# Shaping an antibody against a bacterial YgjP-like protein

The target is a bacterial YgjP-like metallopeptidase domain-containing protein, possibly a single domain of it: MSNKEFKDRVLSWAKIINVNPKEIQIRKMKRKWASCSSNGRLSFNEELLCQSLEFIDYVIVHELLHLRYPTHNKMFKLMLDIYLKEAEKIK

The starting binder is an antibody Fv: VH: QVQLVQSGAEVKKPGASVKVSCKASGYTFTDYAMHWVRQAPGQGLEWMGRIFIEEGYKKYAPRLQDRVTMTRDTSTSTVYMELSSLRSEDTAVYYCASEVGRRYYWGQGTTVTVSS VL: DVVMTQSPLSLPVTLGQPASISCKSSQSVVTKQGSTYLNWFQQRPGQSPRRLIYQLSNRSPGVPDRFSGSGSGTDFTLKISRVEAEDVGVYYCLQDLHYPWLFGQGTRLEIK

The predicted pose of the binder on its target:
């Protein structure tokens, strides 16, 4: 997956989830797939682009959901499951 | 260095269950998926399913969905695959595998023999 | 389900000669944006599989450049430009776009 394809996919998911990341960055990271700054910048590990599409979507949805649900509470887990099922319809 | 170490070989009777373990090391266990793939003697590879370790979210091959269970223990960095109602067709080598970075890492395989 | 069909099932090859393995999918394994989720695995005798190629044409780290993947839509090819003795084994294609994931039935490469 190219950087452009990945960023487009993040934005597509952001629209579905109804969140607005301020910036999407792809960079080298050692210990994380993704992080979110306090001002809404999302950073993604460049190695994520080499993973399966299902795993790529899992990390994207997971990170975008934190813009609305800061902790892994009951609502976060429920919404994650809903959107991962939706991912099966989007290829 | 990434390493997946599986439990030892098992011999089972038809109708029993088997639980195979896969212990991960050398990477952040909770950040990745774990897949299970089996191979009957002289035959090809069959994907059995996967688990996303952090959330425990599972997906199983439809042909096995009623008989397979995947679980994980994050405190021991171990994934388990349990297959119930065993039959002779379940005789195979069972592999765990994880895509870490640009590589797929595989366990050494666990031979499960189902015989009467 | 996306059926993966390999040919040939058995491929005897002379050392130093090229080899070509075909894989066909019953449905496209390409996303709307053009990424192709087709992988090639090698299983040497008595060993666990290893991935050679991911996302159509990318070699995994440590895979020699004599291995190449290509194709489009539903038709894919793994090429070995010059077969070496260590290349003996079974080669599997795998699509990882659609649930469930399915391997091809395998191609056994042998030195004749």
């Amino acid at each position: 997956m190219s950087n452009k394809e990945f960023k487009d996919r993040v934005l597509s998911w952001a629209k579905i989830i109804n969140v607005n990341p301020k910036e999407i960055q792809i960079r080298k990271m050692k210990r994380k797939w993704a992080s979110c700054s306090s001002n809404g910048r999302l950073s993604f590990n460049e190695e994520l682009l080499c993973q399966s599409l299902e795993f790529i979507d899992y990390v994207i949805v997971h990170e975008l959901l934190h813009l609305r649900y800061p902790t892994h509470n009951k609502m976060f887990k429920l919404m994650l499951d809903i959107y991962l099922k939706e991912a099966e319809k989007i290829k | 260095q990434v390493q997946l170490v599986q439990s030892g070989a098992e011999v089972k009777k038809p109708g029993a269950s088997v639980k195979v373990s896969c212990k991960a090391s050398g990477y952040t266990f909770t950040d990745y998926a774990m897949h299970w793939v089996r191979q009957a003697p002289g035959q090809g590879l069959e994907w059995m399913g996967r688990i996303f370790i952090e959330e425990g979210y599972k997906k199983y091959a439809p042909r096995l969905q009623d008989r397979v269970t995947m679980t994980r223990d994050t405190s021991t960095s171990t994934v388990y695959m349990e297959l119930s109602s065993l039959r002779s067709e379940d005789t195979a080598v069972y592999y765990c595998a994880s895509e870490v970075g640009r590589r797929y890492y595989w366990g050494q395989g666990t031979t499960v023999t189902v015989s009467s | 389900d996306v059926v993966m069909t390999q040919s040939p099932l058995s491929l005897p090859v002379t050392l130093g000669q090229p080899a070509s393995i075909s894989c066909k999918s019953s449905q496209s394994v390409v996303t709307k944006q053009g990424s192709t989720y087709l992988n090639w695995f090698q299983q040497r005798p008595g060993q666990s599989p290893r991935r050679l190629i991911y996302q159509l044409s990318n070699r995994s780290p440590g895979v020699p450049d004599r291995f190449s993947g290509s194709g489009s839509g539903t038709d894919f090819t793994l090429k070995i430009s010059r077969v070496e003795a260590e290349d003996v084994g079974v080669y599997y294609c795998l699509q990882d776009l659609h649930y469930p994931w399915l391997f091809g039935q395998g191609t056994r490469l042998e030195i004749k």

The site centres on target residues Leu49 to Tyr58, where a short loop runs between helices. Around them lie Glu5, Trp33 and the stretch from Leu80 to Lys91. Binder residues carry the label VH or VL and are numbered sequentially along each chain.

All structures and outcomes come from comparing computed models of the interface, not from measurement. Each candidate makes one change to the reference, meaning the best design so far.

## 1. VH Arg50 to Lys

VH Arg50, in CDR-H2, forms a salt bridge with target Glu54. For predicted binding, the change to Lys is detrimental. Lys keeps the bridge and packs against Glu54, so charge alone seems insufficient; arginine's broader guanidinium group may meet the carboxylate better.

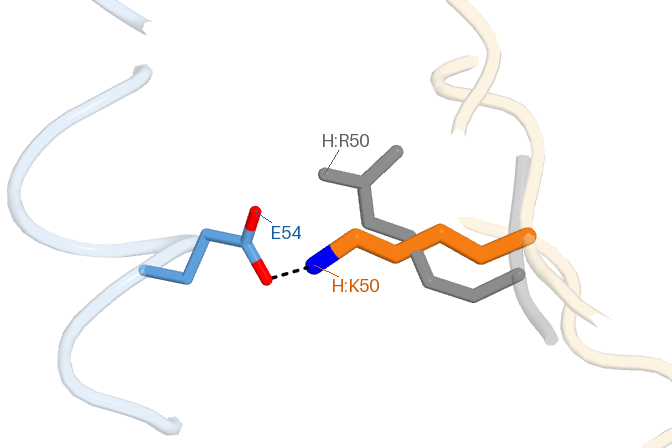
VH Arg50 to Lys beside target Glu54, with the old side chain gray, the new one orange and the target blue. The close-ups each come from a single predicted structure, whose polar contacts are dashed; the description keeps to bonds found in a majority of the models.

## 2. VL Gln55 to Asn

VL Gln55, in CDR-L2, hydrogen-bonds to the target backbone at Met1, Leu49 and Gln51. If you put Asn here, predicted binding goes down. Asn only grazes Met1 and Leu49, probably because its amide, on a chain one carbon shorter, cannot reach far enough to bond.

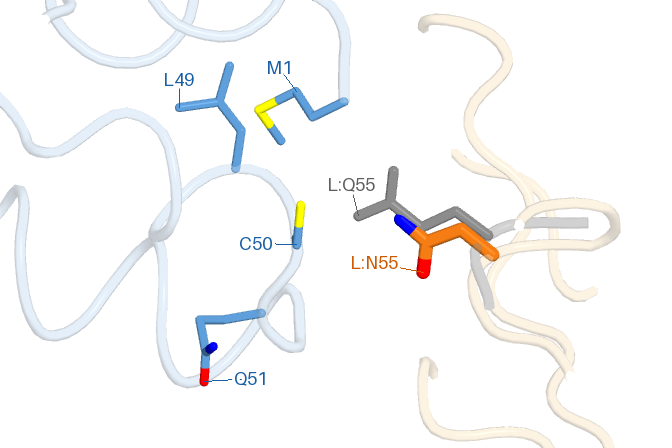
VL Gln55 to Asn, with target Met1, Leu49, Cys50 and Gln51.

## 3. VH Asp31 to Tyr

VH Asp31, in CDR-H1, rests against target Trp33 and bonds to it through its own backbone. In modelled binding, Tyr is neither a gain nor a loss. Packing shifts to target Arg31 and Lys32, while the backbone bond, which needs no particular side chain, survives.

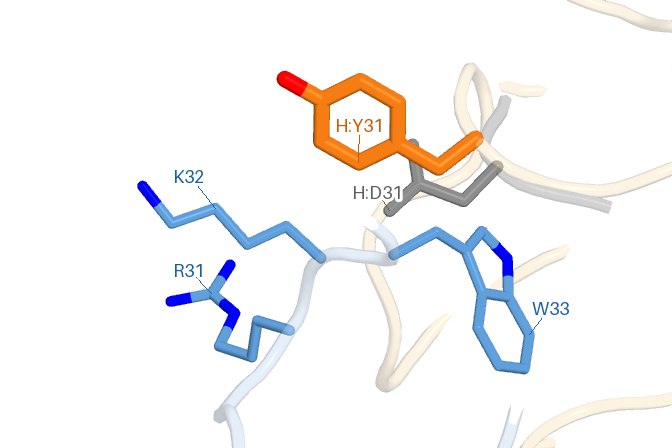
VH Asp31 to Tyr, with target Arg31, Lys32 and Trp33.

## 4. VH Arg102 to Phe

VH Arg102, in CDR-H3, lies against target Cys50. For binding, Phe is predicted to be neutral. The ring touches Cys50 and target Glu47, and a backbone bond to target Gln51 passes from VH Gly101 to VH Glu99, apparently an even trade.

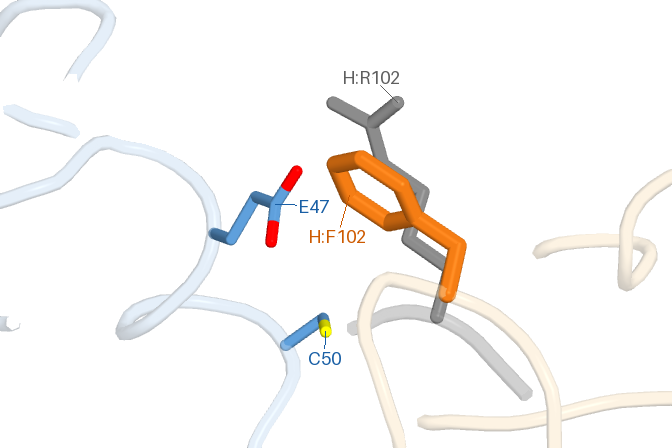
VH Arg102 to Phe, with target Glu47 and Cys50.

## 5. VL Gln55 to Lys

The reference still has VL Gln55 bonded to the backbone of target Met1, Leu49 and Gln51. If you substitute Lys, computed binding falls sharply. Lys keeps the Leu49 and Gln51 bonds and touches target Cys50, but the Met1 bond disappears, as does one between VH Glu55 and target His72. A charged group that only donates hydrogen bonds may be a poor replacement for an amide that also accepts them.

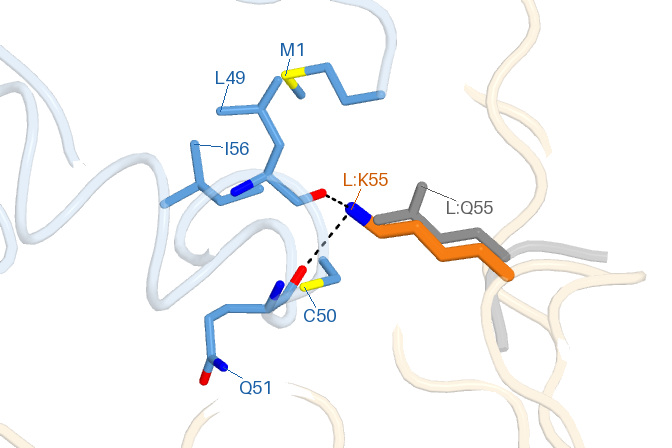
VL Gln55 to Lys, with target Met1, Leu49, Cys50, Gln51 and Ile56.

## 6. VH Glu99 to Gln

VH Glu99, in CDR-H3, contacts target Gln51 and bonds to the backbone of target Ser52. In predicted binding, Gln is an improvement, and this candidate becomes the reference. Gln stays against Gln51 but bonds to the backbone of target Cys50 instead. Its amide can donate to a carbonyl, and shedding negative charge near an acidic surface may also help.

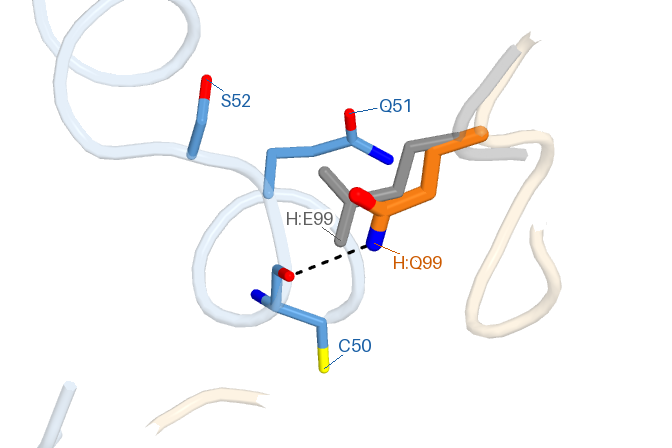
VH Glu99 to Gln, with target Cys50, Gln51 and Ser52.

## 7. VL Ser35 to Thr

VL Ser35, in CDR-L1, bonds to target Glu5 through both side chain and backbone. The change to Thr is neutral for modelled binding. The backbone bond goes, along with one from VL Gln33 to target Arg9, but the hydroxyl still reaches Glu5, which may suffice.

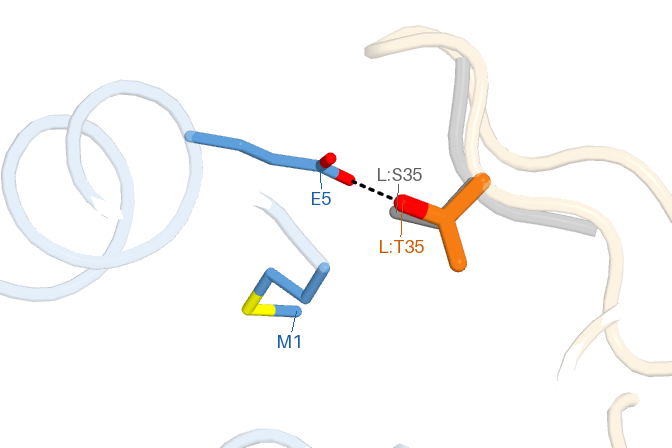
VL Ser35 to Thr, with target Met1 and Glu5.

## 8. VL Leu97 to Tyr

VL Leu97, in CDR-L3, packs against target Leu53 and Lys91, and its backbone bonds to Lys91. If you make it Tyr, predicted binding goes up, and the change is carried forward. Tyr keeps these contacts, while VL Thr31 gains a bond to target Glu5 and contact with Leu53. The larger ring may help seat the neighbouring loop.

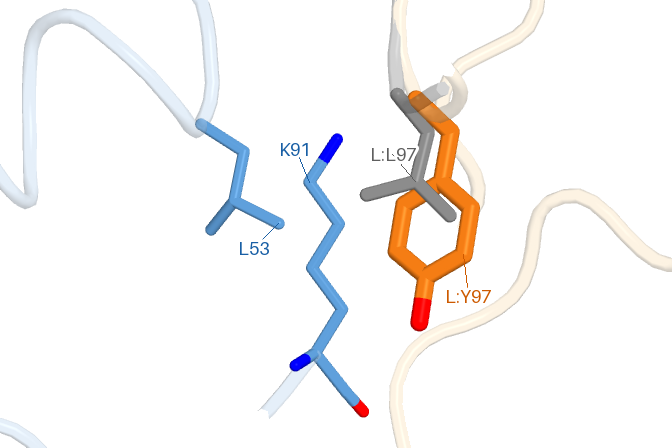
VL Leu97 to Tyr, with target Leu53 and Lys91.

## 9. VH Tyr57 to Leu

VH Tyr57, in CDR-H2, bonds to the backbone of target Lys77 and lies on Leu80, Asp81 and Leu84. In computed binding, Leu improves on the reference and is kept. It touches only Leu80 and Asp81, but VH Phe52 now reaches Leu84, and VH Glu55 trades packing against target His62 for Lys77 and bonds to target Tyr58. A smaller residue perhaps lets the loop settle better.

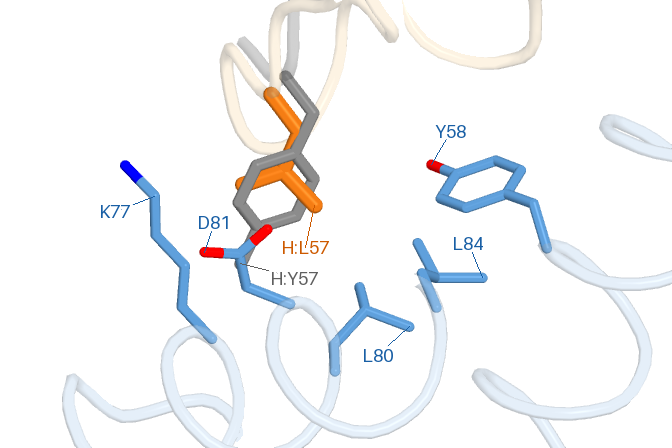
VH Tyr57 to Leu, with target Tyr58, Lys77, Leu80, Asp81 and Leu84.

## 10. VL Trp101 to Tyr

VL Trp101, in CDR-L3, sits against target Ser52. For expected binding, Tyr is neutral. It contacts and hydrogen-bonds to target Glu54 instead, plausibly offsetting the lost packing.

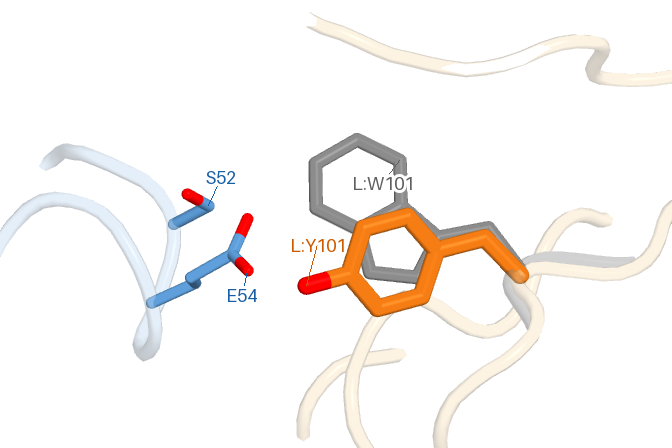
VL Trp101 to Tyr, with target Ser52 and Glu54.

## 11. VL Tyr37 to Val

VL Tyr37, in CDR-L1, covers target Ser52 and Leu53. If you swap in Val, modelled binding drops. Val reaches only Leu53, VL Trp101 also leaves Ser52, and VL Thr31 loses its bond to target Glu5. New contacts elsewhere apparently cannot make up for the missing ring.

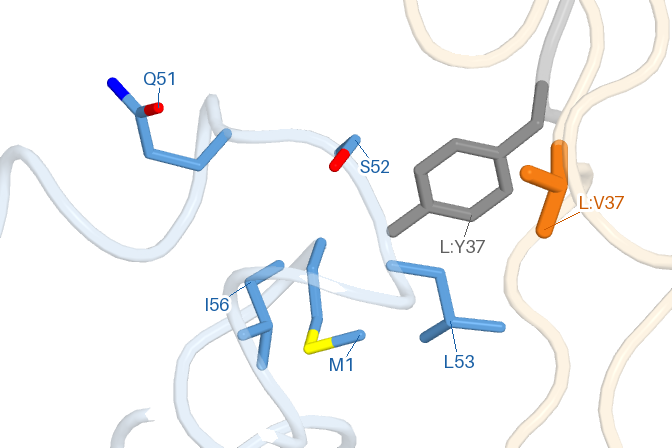
VL Tyr37 to Val, with target Met1, Gln51, Ser52, Leu53 and Ile56.

## 12. VH Gln99 to His

VH Gln99 bonds to the backbone of target Cys50 and holds target Gln51 by packing and a backbone bond. In predicted binding, His neither gains nor loses ground. It exchanges the Cys50 bond for a side-chain bond to Gln51, while VH Gly101 loses its own bond there. Both Gln and His can be uncharged donors, which may be what matters.

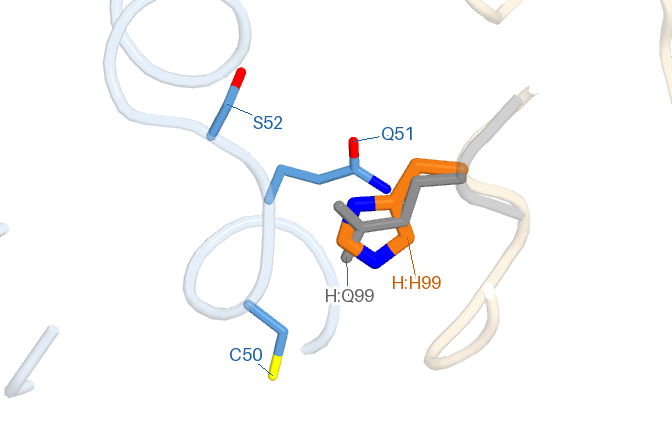
VH Gln99 to His, with target Cys50, Gln51 and Ser52.

## 13. VH Arg50 to Tyr

VH Arg50 remains paired with target Glu54. For computed binding, Tyr is strongly detrimental. It touches and hydrogen-bonds to Glu54, but the salt bridge is gone, and VH Phe52 loses contact with target Glu54 and Leu84. Together with the Lys result, this suggests that both charge and shape count.

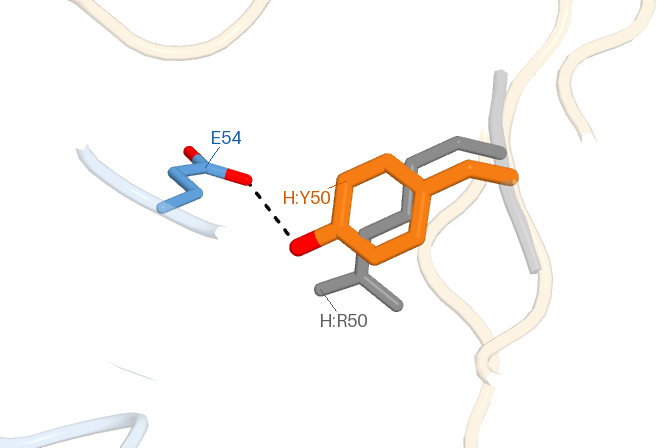
VH Arg50 to Tyr, with target Glu54.

## 14. VL Gln33 to His

VL Gln33, in CDR-L1, leans on target Glu5 and bonds to target Asp8. If you place His here, predicted binding stays put. Only the Glu5 contact remains, suggesting that the Asp8 bond contributes little.

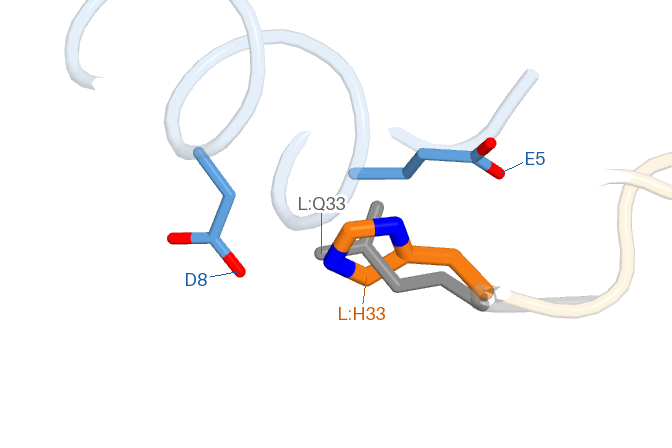
VL Gln33 to His, with target Glu5 and Asp8.

## 15. VL Tyr99 to His

VL Tyr99, in CDR-L3, just brushes target Glu88 and Lys91. In modelled binding, His is level with the reference. It makes only faint contact with Lys91, so the position is probably peripheral.

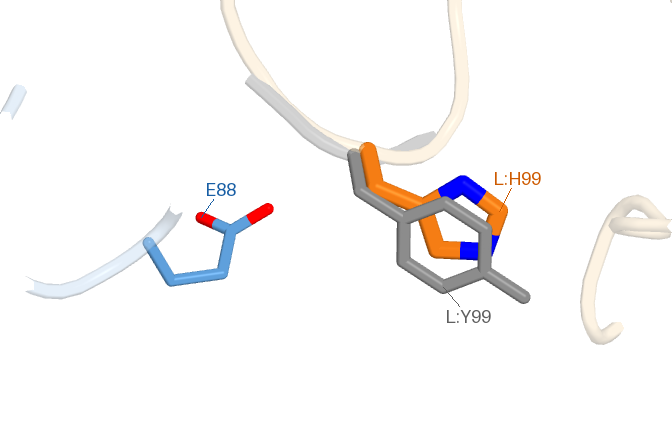
VL Tyr99 to His, with target Glu88.

## 16. VL Gln33 to Tyr

VL Gln33 still contacts target Glu5 and bonds to target Asp8. For binding, Tyr is computed to be neutral. Its ring lies against both without the hydrogen bond, again implying a tolerant position.

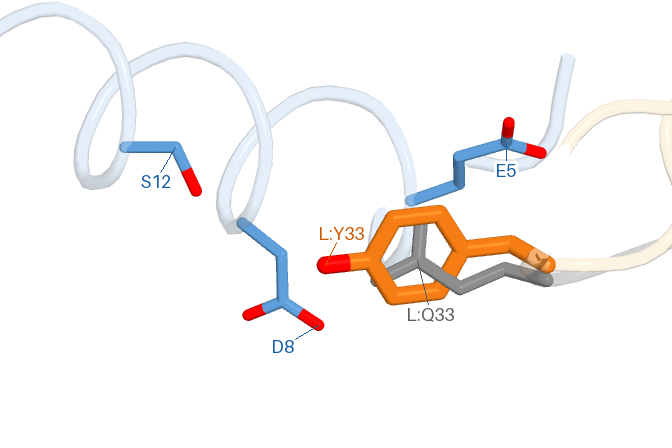
VL Gln33 to Tyr, with target Glu5, Asp8 and Ser12.

## 17. VH Phe52 to Arg

VH Phe52, in CDR-H2, nestles among target Glu54, Phe55, Tyr58 and Leu84. If you replace it with Arg, predicted binding goes down steeply. Arg forms a salt bridge with Glu54 and still touches Phe55 and Tyr58, but loses Leu84, while VH Ala33 leaves Phe55. Putting charge in this largely hydrophobic patch probably outweighs the gains, which include a bridge from VH Arg102 to target Glu47.

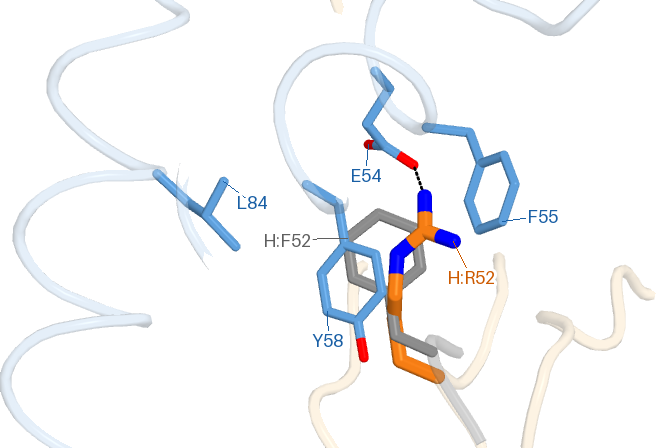
VH Phe52 to Arg, with target Glu54, Phe55, Tyr58 and Leu84.

## What this target wants

The best design combines VH Glu99 to Gln, VL Leu97 to Tyr and VH Tyr57 to Leu. Its interface is modelled with confidence, and it is predicted to bind far better than the start.

Its sequence is: VH: QVQLVQSGAEVKKPGASVKVSCKASGYTFTDYAMHWVRQAPGQGLEWMGRIFIEEGLKKYAPRLQDRVTMTRDTSTSTVYMELSSLRSEDTAVYYCASQVGRRYYWGQGTTVTVSS VL: DVVMTQSPLSLPVTLGQPASISCKSSQSVVTKQGSTYLNWFQQRPGQSPRRLIYQLSNRSPGVPDRFSGSGSGTDFTLKISRVEAEDVGVYYCLQDYHYPWLFGQGTRLEIK

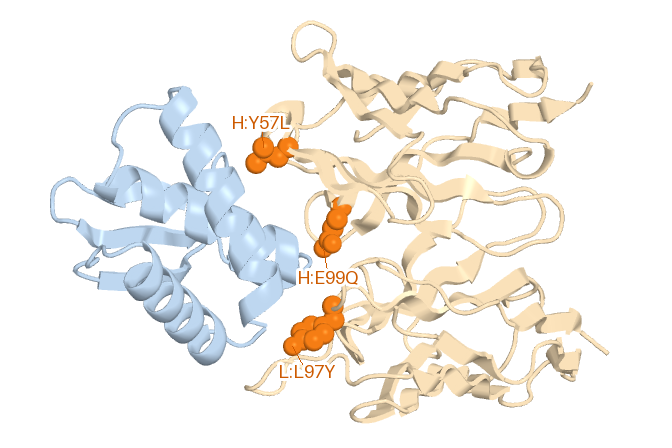
The final complex, with the target pale blue, the binder pale orange and the changed side chains as orange spheres.

The predictions favor Arg at VH 50 to pair with target Glu54, and Phe at VH 52 for the hydrophobic patch beside it. Around target Leu49 to Leu53, they favor uncharged hydrogen bonding and aromatic cover: Gln at VL 55, Gln or His at VH 99, and Tyr at VL 37 and VL 97. Against the target helix bearing Leu80, Leu suits VH 57 better than Tyr.

VH 31 and 102 and VL 33, 35, 99 and 101 accept the changes tried without predicted gain. The models argue against shortening VL Gln55 or VL Tyr37, putting positive charge at VL 55 or VH 52, and replacing VH Arg50, even with Lys.